# Side-chain requirements of a minibinder against a Bacillales phosphoesterase

The target was a phosphoesterase from Bacillales.

Target sequence: MKIGVLSDTHMRPTAGKLPDAVLKGLEGVDLILHAGDWTSPEIIEWVERIAPVESVAGNNDGPDIVKRFGYSKLIEAGGLTIGLVHGDRGRGRSTEQRALFTFQADNPDVIVFGHSHIPYSERIDGLLLFNPGSPWDKRWQPRYSFGLIETDGEKTEARHIFFDSRE

Starting binder sequence: QKKYSLEEWFEMLKNADPEEFERIKEAFKKQFMAENAEIDKEQGRDEGMEDLILEDFREQLGRFEWQIERLRAAQ

This is the structural model for those sequences.
């Protein structure tokens, strides 16, 4: 199973389309996870043309997105239990700690989060903690990014795809 | 002035006693704030971005402190 991972798109419809690197890199995925900060609801429709979307709201998303997706969820996909959260809320000194704390009682296989715009991948006691970074608003990162998670139910691998152009 | 990578800042913080830790934090903050302010300027962003850069610094420092705590707990 191939899972696309996006977060912190921070896009308006005036962008016209998703970046070409995103369209190419997500071609043929079975599911897309989005960890919040879309920020326009129209962007959800663009991503849905690629694959089914599971998402949460981020701190910059409006009430319609909050009502549609909520702030956190557990997803069953590819034999994995995946925690999905933006990472802006709760206890913790860093986004990663807040993401971990959100699911401390749930024992997920993977936590996907966003908010920091920093690509991040770490295994902690069998748990995969993953932030795809941003494909549009890289802040102070050298490159734009998104993620791919691939699993056969026994092995799970996550990687970043980095790119230089939003066109 | 000598610039350090994130990995070098982490190693210095990890190995510091409490007084040295505070001095290294201030030096790290100074470099972090200056480098990210220069990136904003090069990209034409408003000079009023300082509070956002400071928030990102606090996130990065919290990330390092958490990593240090985990390493000490594993010993």
């Amino acid at each position: 199973m191939k899972i696309g991972v996006l977060s912190d798109t921070h896009m308006r419809p005036t962008a016209g389309k998703l970046p070409d690197a995103v369209l190419k890199g997500l071609e043929g995925v079975d599911l897309i996870l989005h960890a919040g900060d879309w920020t326009s609801p129209e962007i959800i429709e663009w991503v849905e043309r690629i694959a089914p979307v599971e998402s949460v709201a981020g701190n910059n998303d409006g009430p319609d997105i909050v009502k549609r997706f909520g702030y956190s969820k557990l997803i069953e996909a590819g034999g994995l239990t995946i925690g999905l959260v933006h990472g802006d809320r709760g206890r913790g000194r860093s986004t990663e700690q807040r993401a971990l704390f959100t699911f401390q009682a749930d024992n997920p296989d993977v936590i996907v989060f966003g908010h920091s715009h920093i690509p991040y991948s770490e295994r902690i006691d069998g748990l995969l903690l993953f932030n795809p970074g941003s494909p549009w608003d890289k802040r102070w990162q050298p490159r734009y990014s998104f993620g791919l998670i691939e699993t056969d139910g026994e092995k799970t691998e996550a990687r970043h795809i980095f790119f230089d152009s939003r066109e | 002035q000598k610039k350090y990578s994130l990995e070098e800042w982490f190693e210095m913080l990890k190995n510091a006693d409490p007084e040295e830790f505070e001095r290294i934090k201030e030096a790290f903050k100074k470099q972090f704030m200056a480098e990210n302010a220069e990136i904003d300027k090069e990209q034409g962003r408003d000079e009023g971005m300082e509070d956002l850069i400071l928030e990102d610094f606090r996130e990065q420092l919290g990330r390092f402190e958490w990593q240090i705590e985990r390493l000490r707990a594993a010993q």

All structures and effects reported here were computed rather than measured, each outcome resting on how a structure prediction model rated the interface.

## Helix 2 and the middle of helix 3

The first variant carried D40A, in helix 2 of the binder, and was strongly favored by the calculation over the starting design. The starting design could not be placed reliably on the target, whereas the variant docked with its Ala40 against Trp140, in a target loop. A small nonpolar side chain probably suited the indole ring better than a carboxylate, which is costly to withdraw from water. This variant became the template, the best design so far and the basis for the next comparison.

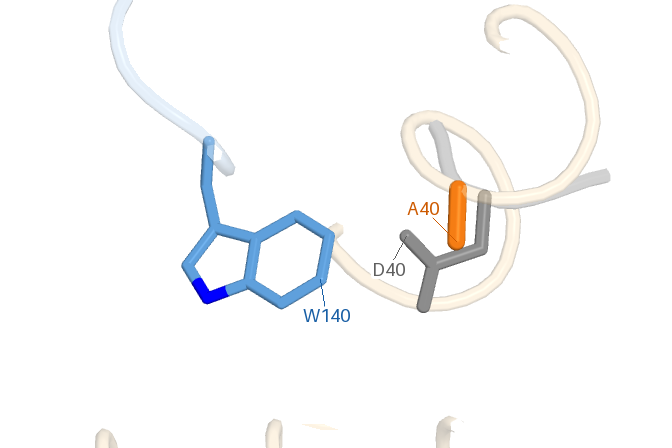
The binder's D40A change, with the old side chain in gray, the new one in orange and target Trp140 in blue. Here and below, any dashes link polar atoms that lie close in one sampled model; the text counts only contacts that most of the models share.

With A40I/R58D, spanning helices 2 and 3, predicted affinity fell sharply. In the template, Ala40 had rested on target Trp140 and Arg58 had only grazed target Arg93; the variant had no dependable placement. Isoleucine may have been too bulky beside the ring, although its effect could not be separated from the charge reversal. The template was kept.

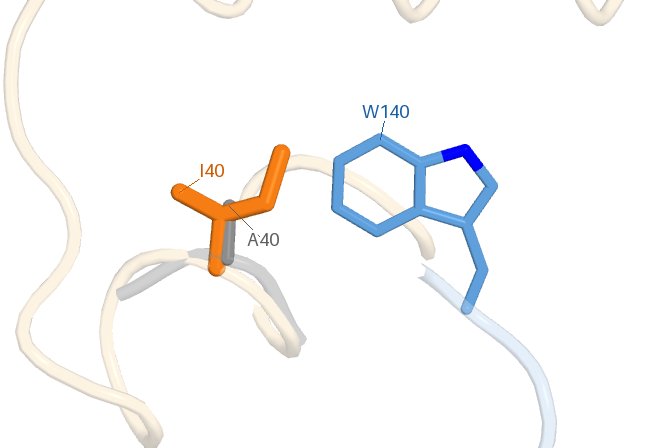
A40I beside target Trp140, with the variant superimposed on the template's pose.

Q43M/E59D, again in helices 2 and 3, strengthened the modelled interaction. Binder Met43 gave up the hydrogen bond from Gln43 to the backbone of target Arg139, and binder Ala40 lost touch with target Trp140. Binder Asp59 kept the glutamate's target partners: it lay against Ser94, hydrogen-bonded to the backbone and side chain of Thr95, and formed a salt bridge with Arg98, close to the like charge of Glu96. These contacts did not explain the gain, though the shorter acid may have fitted more comfortably. Both changes entered the template.

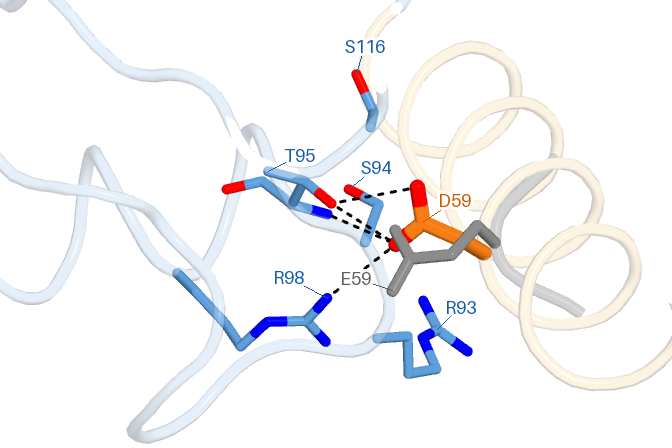
E59D among target Arg93, Ser94, Thr95, Arg98 and Ser116.

## Helix 3 and its partners, from Ile124 to Trp140 of the target

W66Y, toward the end of helix 3, was heavily disfavored by the calculation. Binder Trp66 had lain across target Glu96, Gln97 and Leu100 on a helix and Ile124 on a strand, but with tyrosine the complex became uncertain. The smaller, more polar ring presumably could not cover the same surface, and tryptophan was retained.

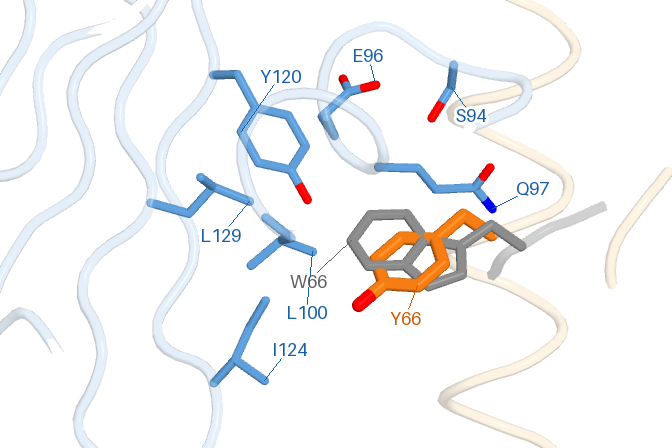
W66Y with surrounding target residues, including Glu96, Gln97, Leu100 and Ile124.

The pair F32K/R70M was predicted to be very harmful and was set aside. Binder Phe32, in helix 2, had made no consistent target contact, while Arg70, in helix 3, had formed a salt bridge with Glu122 on a target strand. No reliable arrangement emerged for the variant. Methionine could not supply the charge, and lysine may have disturbed the binder's own packing, so either could have been responsible.

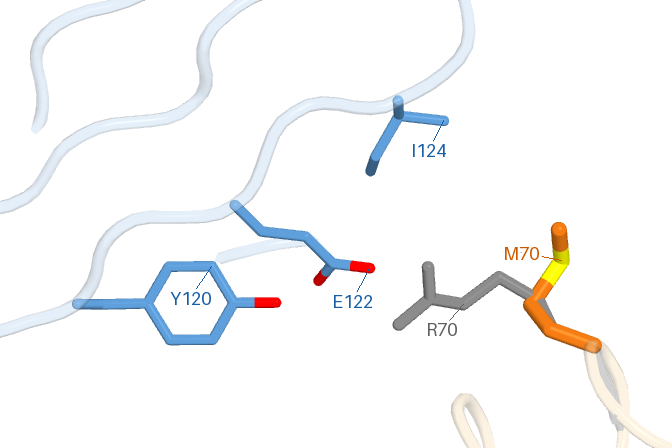
R70M near target Tyr120, Glu122 and Ile124, with the variant overlaid on the template's pose.

After D56E, in helix 3, the modelled interaction became much weaker. Binder Asp56 had both leaned on target Trp140 and hydrogen-bonded to it; Glu56 instead formed a salt bridge with target Arg139. Binder Ile39 and Ile53 left the tryptophan as Phe32 moved onto it, and binder Leu52 separated from the arginine. One extra methylene apparently disrupted packing that the new ion pair could not replace. The template kept Asp56.

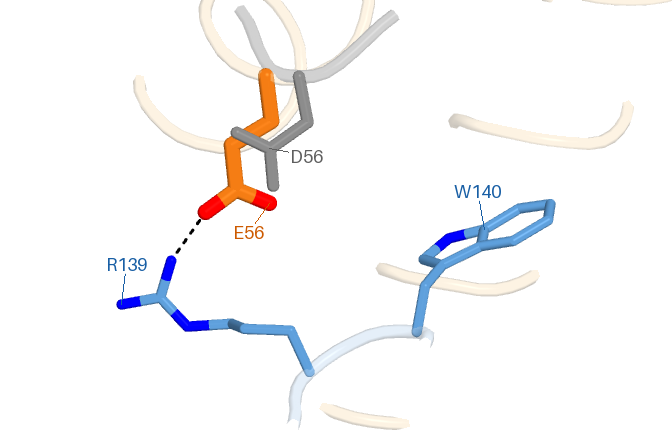
D56E next to target Arg139 and Trp140.

D59M, one helical turn along, lowered predicted affinity steeply and was not adopted. Methionine lost the aspartate's polar bonds to target Thr95 and Arg98 and settled against target His115 and Ser116. The binder shifted: its Leu6 and Phe32 replaced Ile39 and Ile53 on target Trp140, its Gln60 met target Ile118, and its Leu52 left target Arg139. This suggested that Asp59 helped hold the whole binder in register.

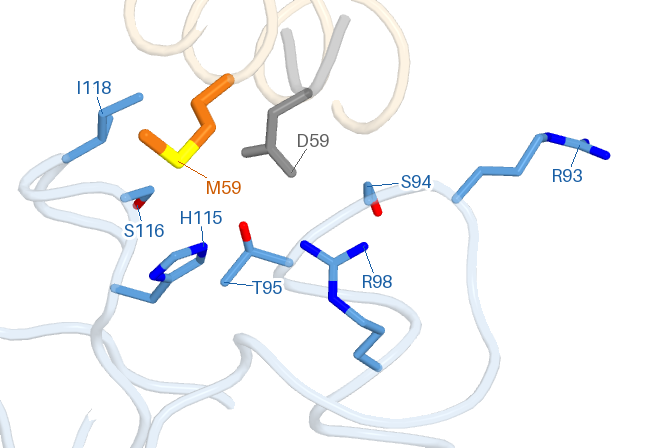
D59M with nearby target residues, including Thr95, Arg98, His115 and Ser116.

The calculation strongly disfavored R63H, also in helix 3. Binder Arg63 had lain along target Glu96 in a salt bridge, whereas histidine hydrogen-bonded to that residue and touched target Ile118 and Tyr120. Binder Phe32, Gln60 and Trp66 gained contacts with target Trp140, Gln141 and Tyr120, respectively, but binder Ile39, Leu52 and Asp59 lost their packing against target Trp140, Arg139 and Ser94. A short, mostly neutral side chain seemed a poor substitute for the reach and charge of arginine, which stayed.

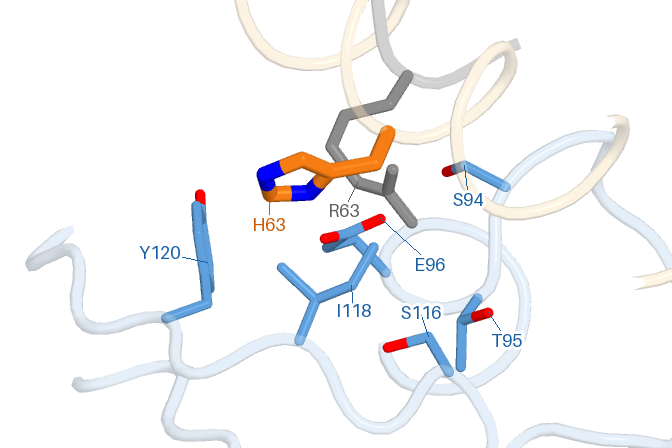
R63H with neighboring target residues, including Glu96, Ile118 and Tyr120.

R70K, near the end of helix 3, greatly weakened the modelled interaction. The template's salt bridge to target Glu122 gave way to a complex too uncertain to interpret. Because lysine preserved the charge, the position probably depended on arginine's length or its broad, hydrogen-bonding guanidinium group. The change was dropped.

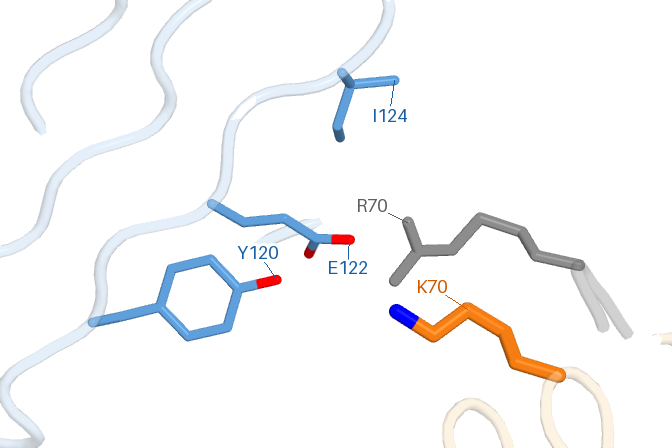
R70K near target Tyr120, Glu122 and Ile124.

For E65W/W66L, at adjacent helix 3 positions, predicted affinity fell far below that of the template, which was kept. Binder Glu65 had paired with Arg93 in a target loop, and Trp66 had covered the patch around target Leu100. The variant could not be positioned with confidence. A tryptophan one position earlier evidently did not compensate for removing the acid and the original ring, though their separate costs remained unknown.

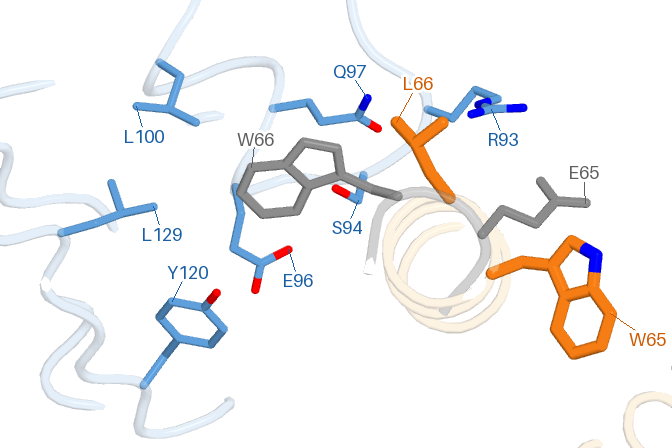
E65W/W66L superimposed on the template's pose, with target residues including Arg93, Glu96, Gln97 and Leu100.

## Positions facing target Thr95, Arg139 and Trp140

L52A/D59F, both in helix 3, was predicted to be severely harmful and was discarded. Binder Leu52 had rested against target Arg139, and Asp59 had bonded to target Thr95 and Arg98; the variant yielded no trustworthy placement. Phenylalanine, like methionine, could not reproduce those polar bonds, but trimming the leucine may also have contributed.

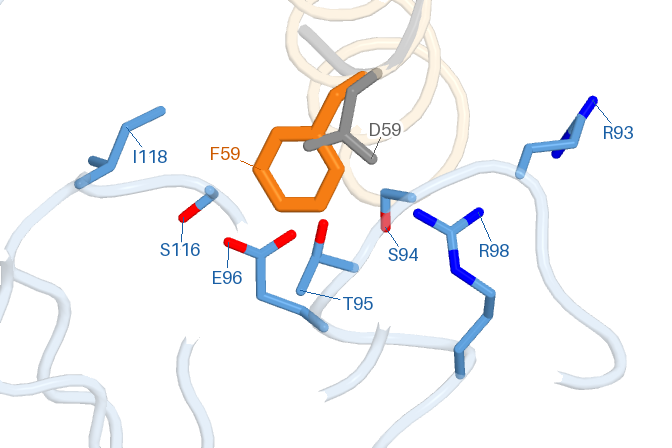
D59F overlaid on the template's pose, with target residues including Ser94, Thr95, Glu96 and Arg98.

N36M/D59E, in helices 2 and 3, left the modelled interaction far weaker. Binder Met36 touched target Trp140 as Asn36 had, and Glu59 preserved the aspartate's polar bonds while losing its packing against target Ser94. So modest a difference hardly explained the size of the effect. The result agreed with a preference for aspartate at binder position 59, although neither comparison of the two acids isolated it. The template was unchanged.

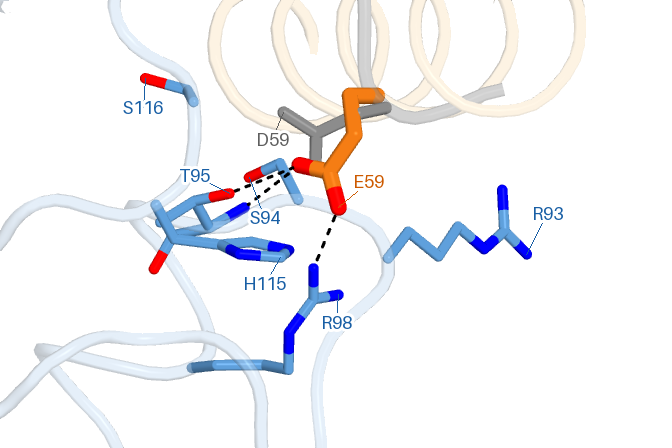
D59E with nearby target residues, including Ser94, Thr95 and Arg98.

With M43Q/L61I, in helices 2 and 3, predicted affinity rose. The restored binder Gln43 again hydrogen-bonded to the backbone of target Arg139, which methionine had not done, and binder Ala40 returned to target Trp140. Neither leucine nor isoleucine at binder position 61 made a lasting target contact. The recovered helix 2 contacts offered the simplest explanation, but an indirect effect of Ile61 remained possible. This variant became the template.

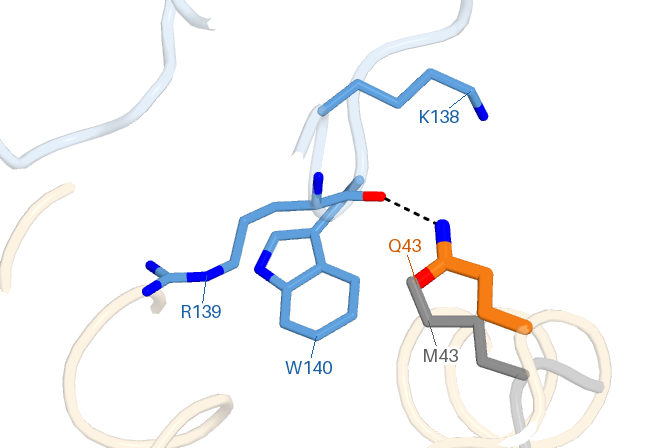
M43Q beside target Lys138, Arg139 and Trp140.

## The target surface from Arg93 to Leu100

R58E, in helix 3, was predicted to be harmless, rating about level with the template. Both side chains only brushed target Arg93, which probably explained the indifference to charge. In hindsight, this pointed toward isoleucine as the liability in A40I/R58D, although aspartate was never examined alone at binder position 58. The template retained Arg58.

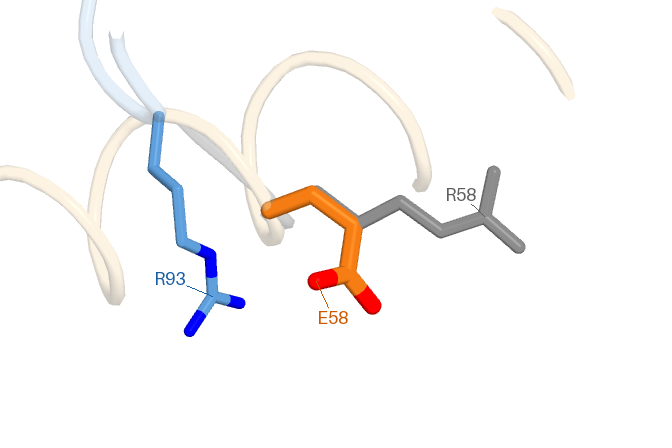
R58E next to target Arg93.

W66H, further along the helix, was disfavored by a wide margin in the calculation and was not kept. Histidine touched and hydrogen-bonded to target Gln97 but lost the tryptophan's contacts with target Glu96, Leu100 and Ile124. Together with the tyrosine and leucine variants, this implied that broad coverage mattered more here than an added polar bond.

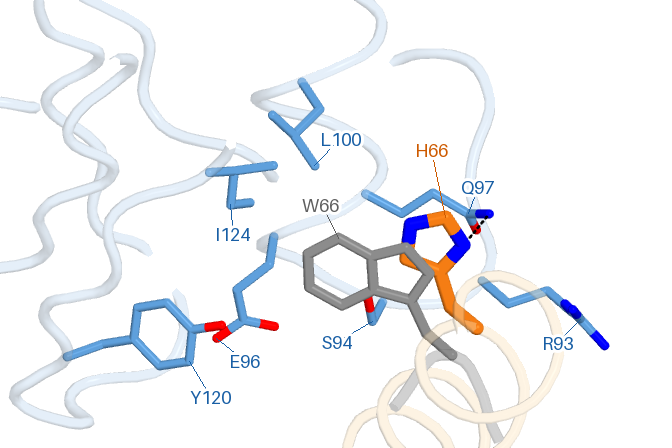
W66H with surrounding target residues, including Glu96, Gln97, Leu100 and Ile124.

## The interface as a whole

The best design overall differed from the start by D40A/E59D/L61I. It was strongly favored over the start by the calculation, and its interface was predicted with confidence.

Final binder sequence: QKKYSLEEWFEMLKNADPEEFERIKEAFKKQFMAENAEIAKEQGRDEGMEDLILEDFRDQIGRFEWQIERLRAAQ

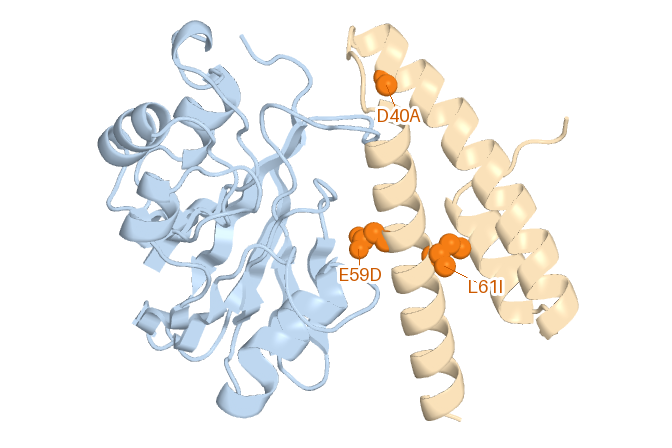
The final complex, with the target in pale blue, the binder in pale orange and side chains that differ from the start as orange spheres.

The predictions favored a binder that enclosed target Trp140 with Asn36, Ile39, Leu52, Ile53, a small nonpolar Ala40 and a short, hydrogen-bonding Asp56. On the same target loop, Arg139 was held by binder Gln43, Leu52 and Asp56, and Asp137 by binder Arg45.

Along helix 3, they favored an acid, probably aspartate, at position 59 for target Thr95 and Arg98, tryptophan at 66 across target Leu100 and Ile124, and arginines at 63 and 70 for target Glu96 and Glu122. Binder Glu65 and Glu69 paired with target Arg93, though neither was tested alone, while position 58 tolerated either charge.

The choices to avoid, according to the calculation, were aspartate and possibly a bulky residue at binder position 40, a longer acid at 56, a hydrophobic residue at 59, histidine at 63, a smaller side chain at 66 and lysine at 70. At these closely fitted sites, preserving charge or aromatic character was often insufficient without the matching length and shape.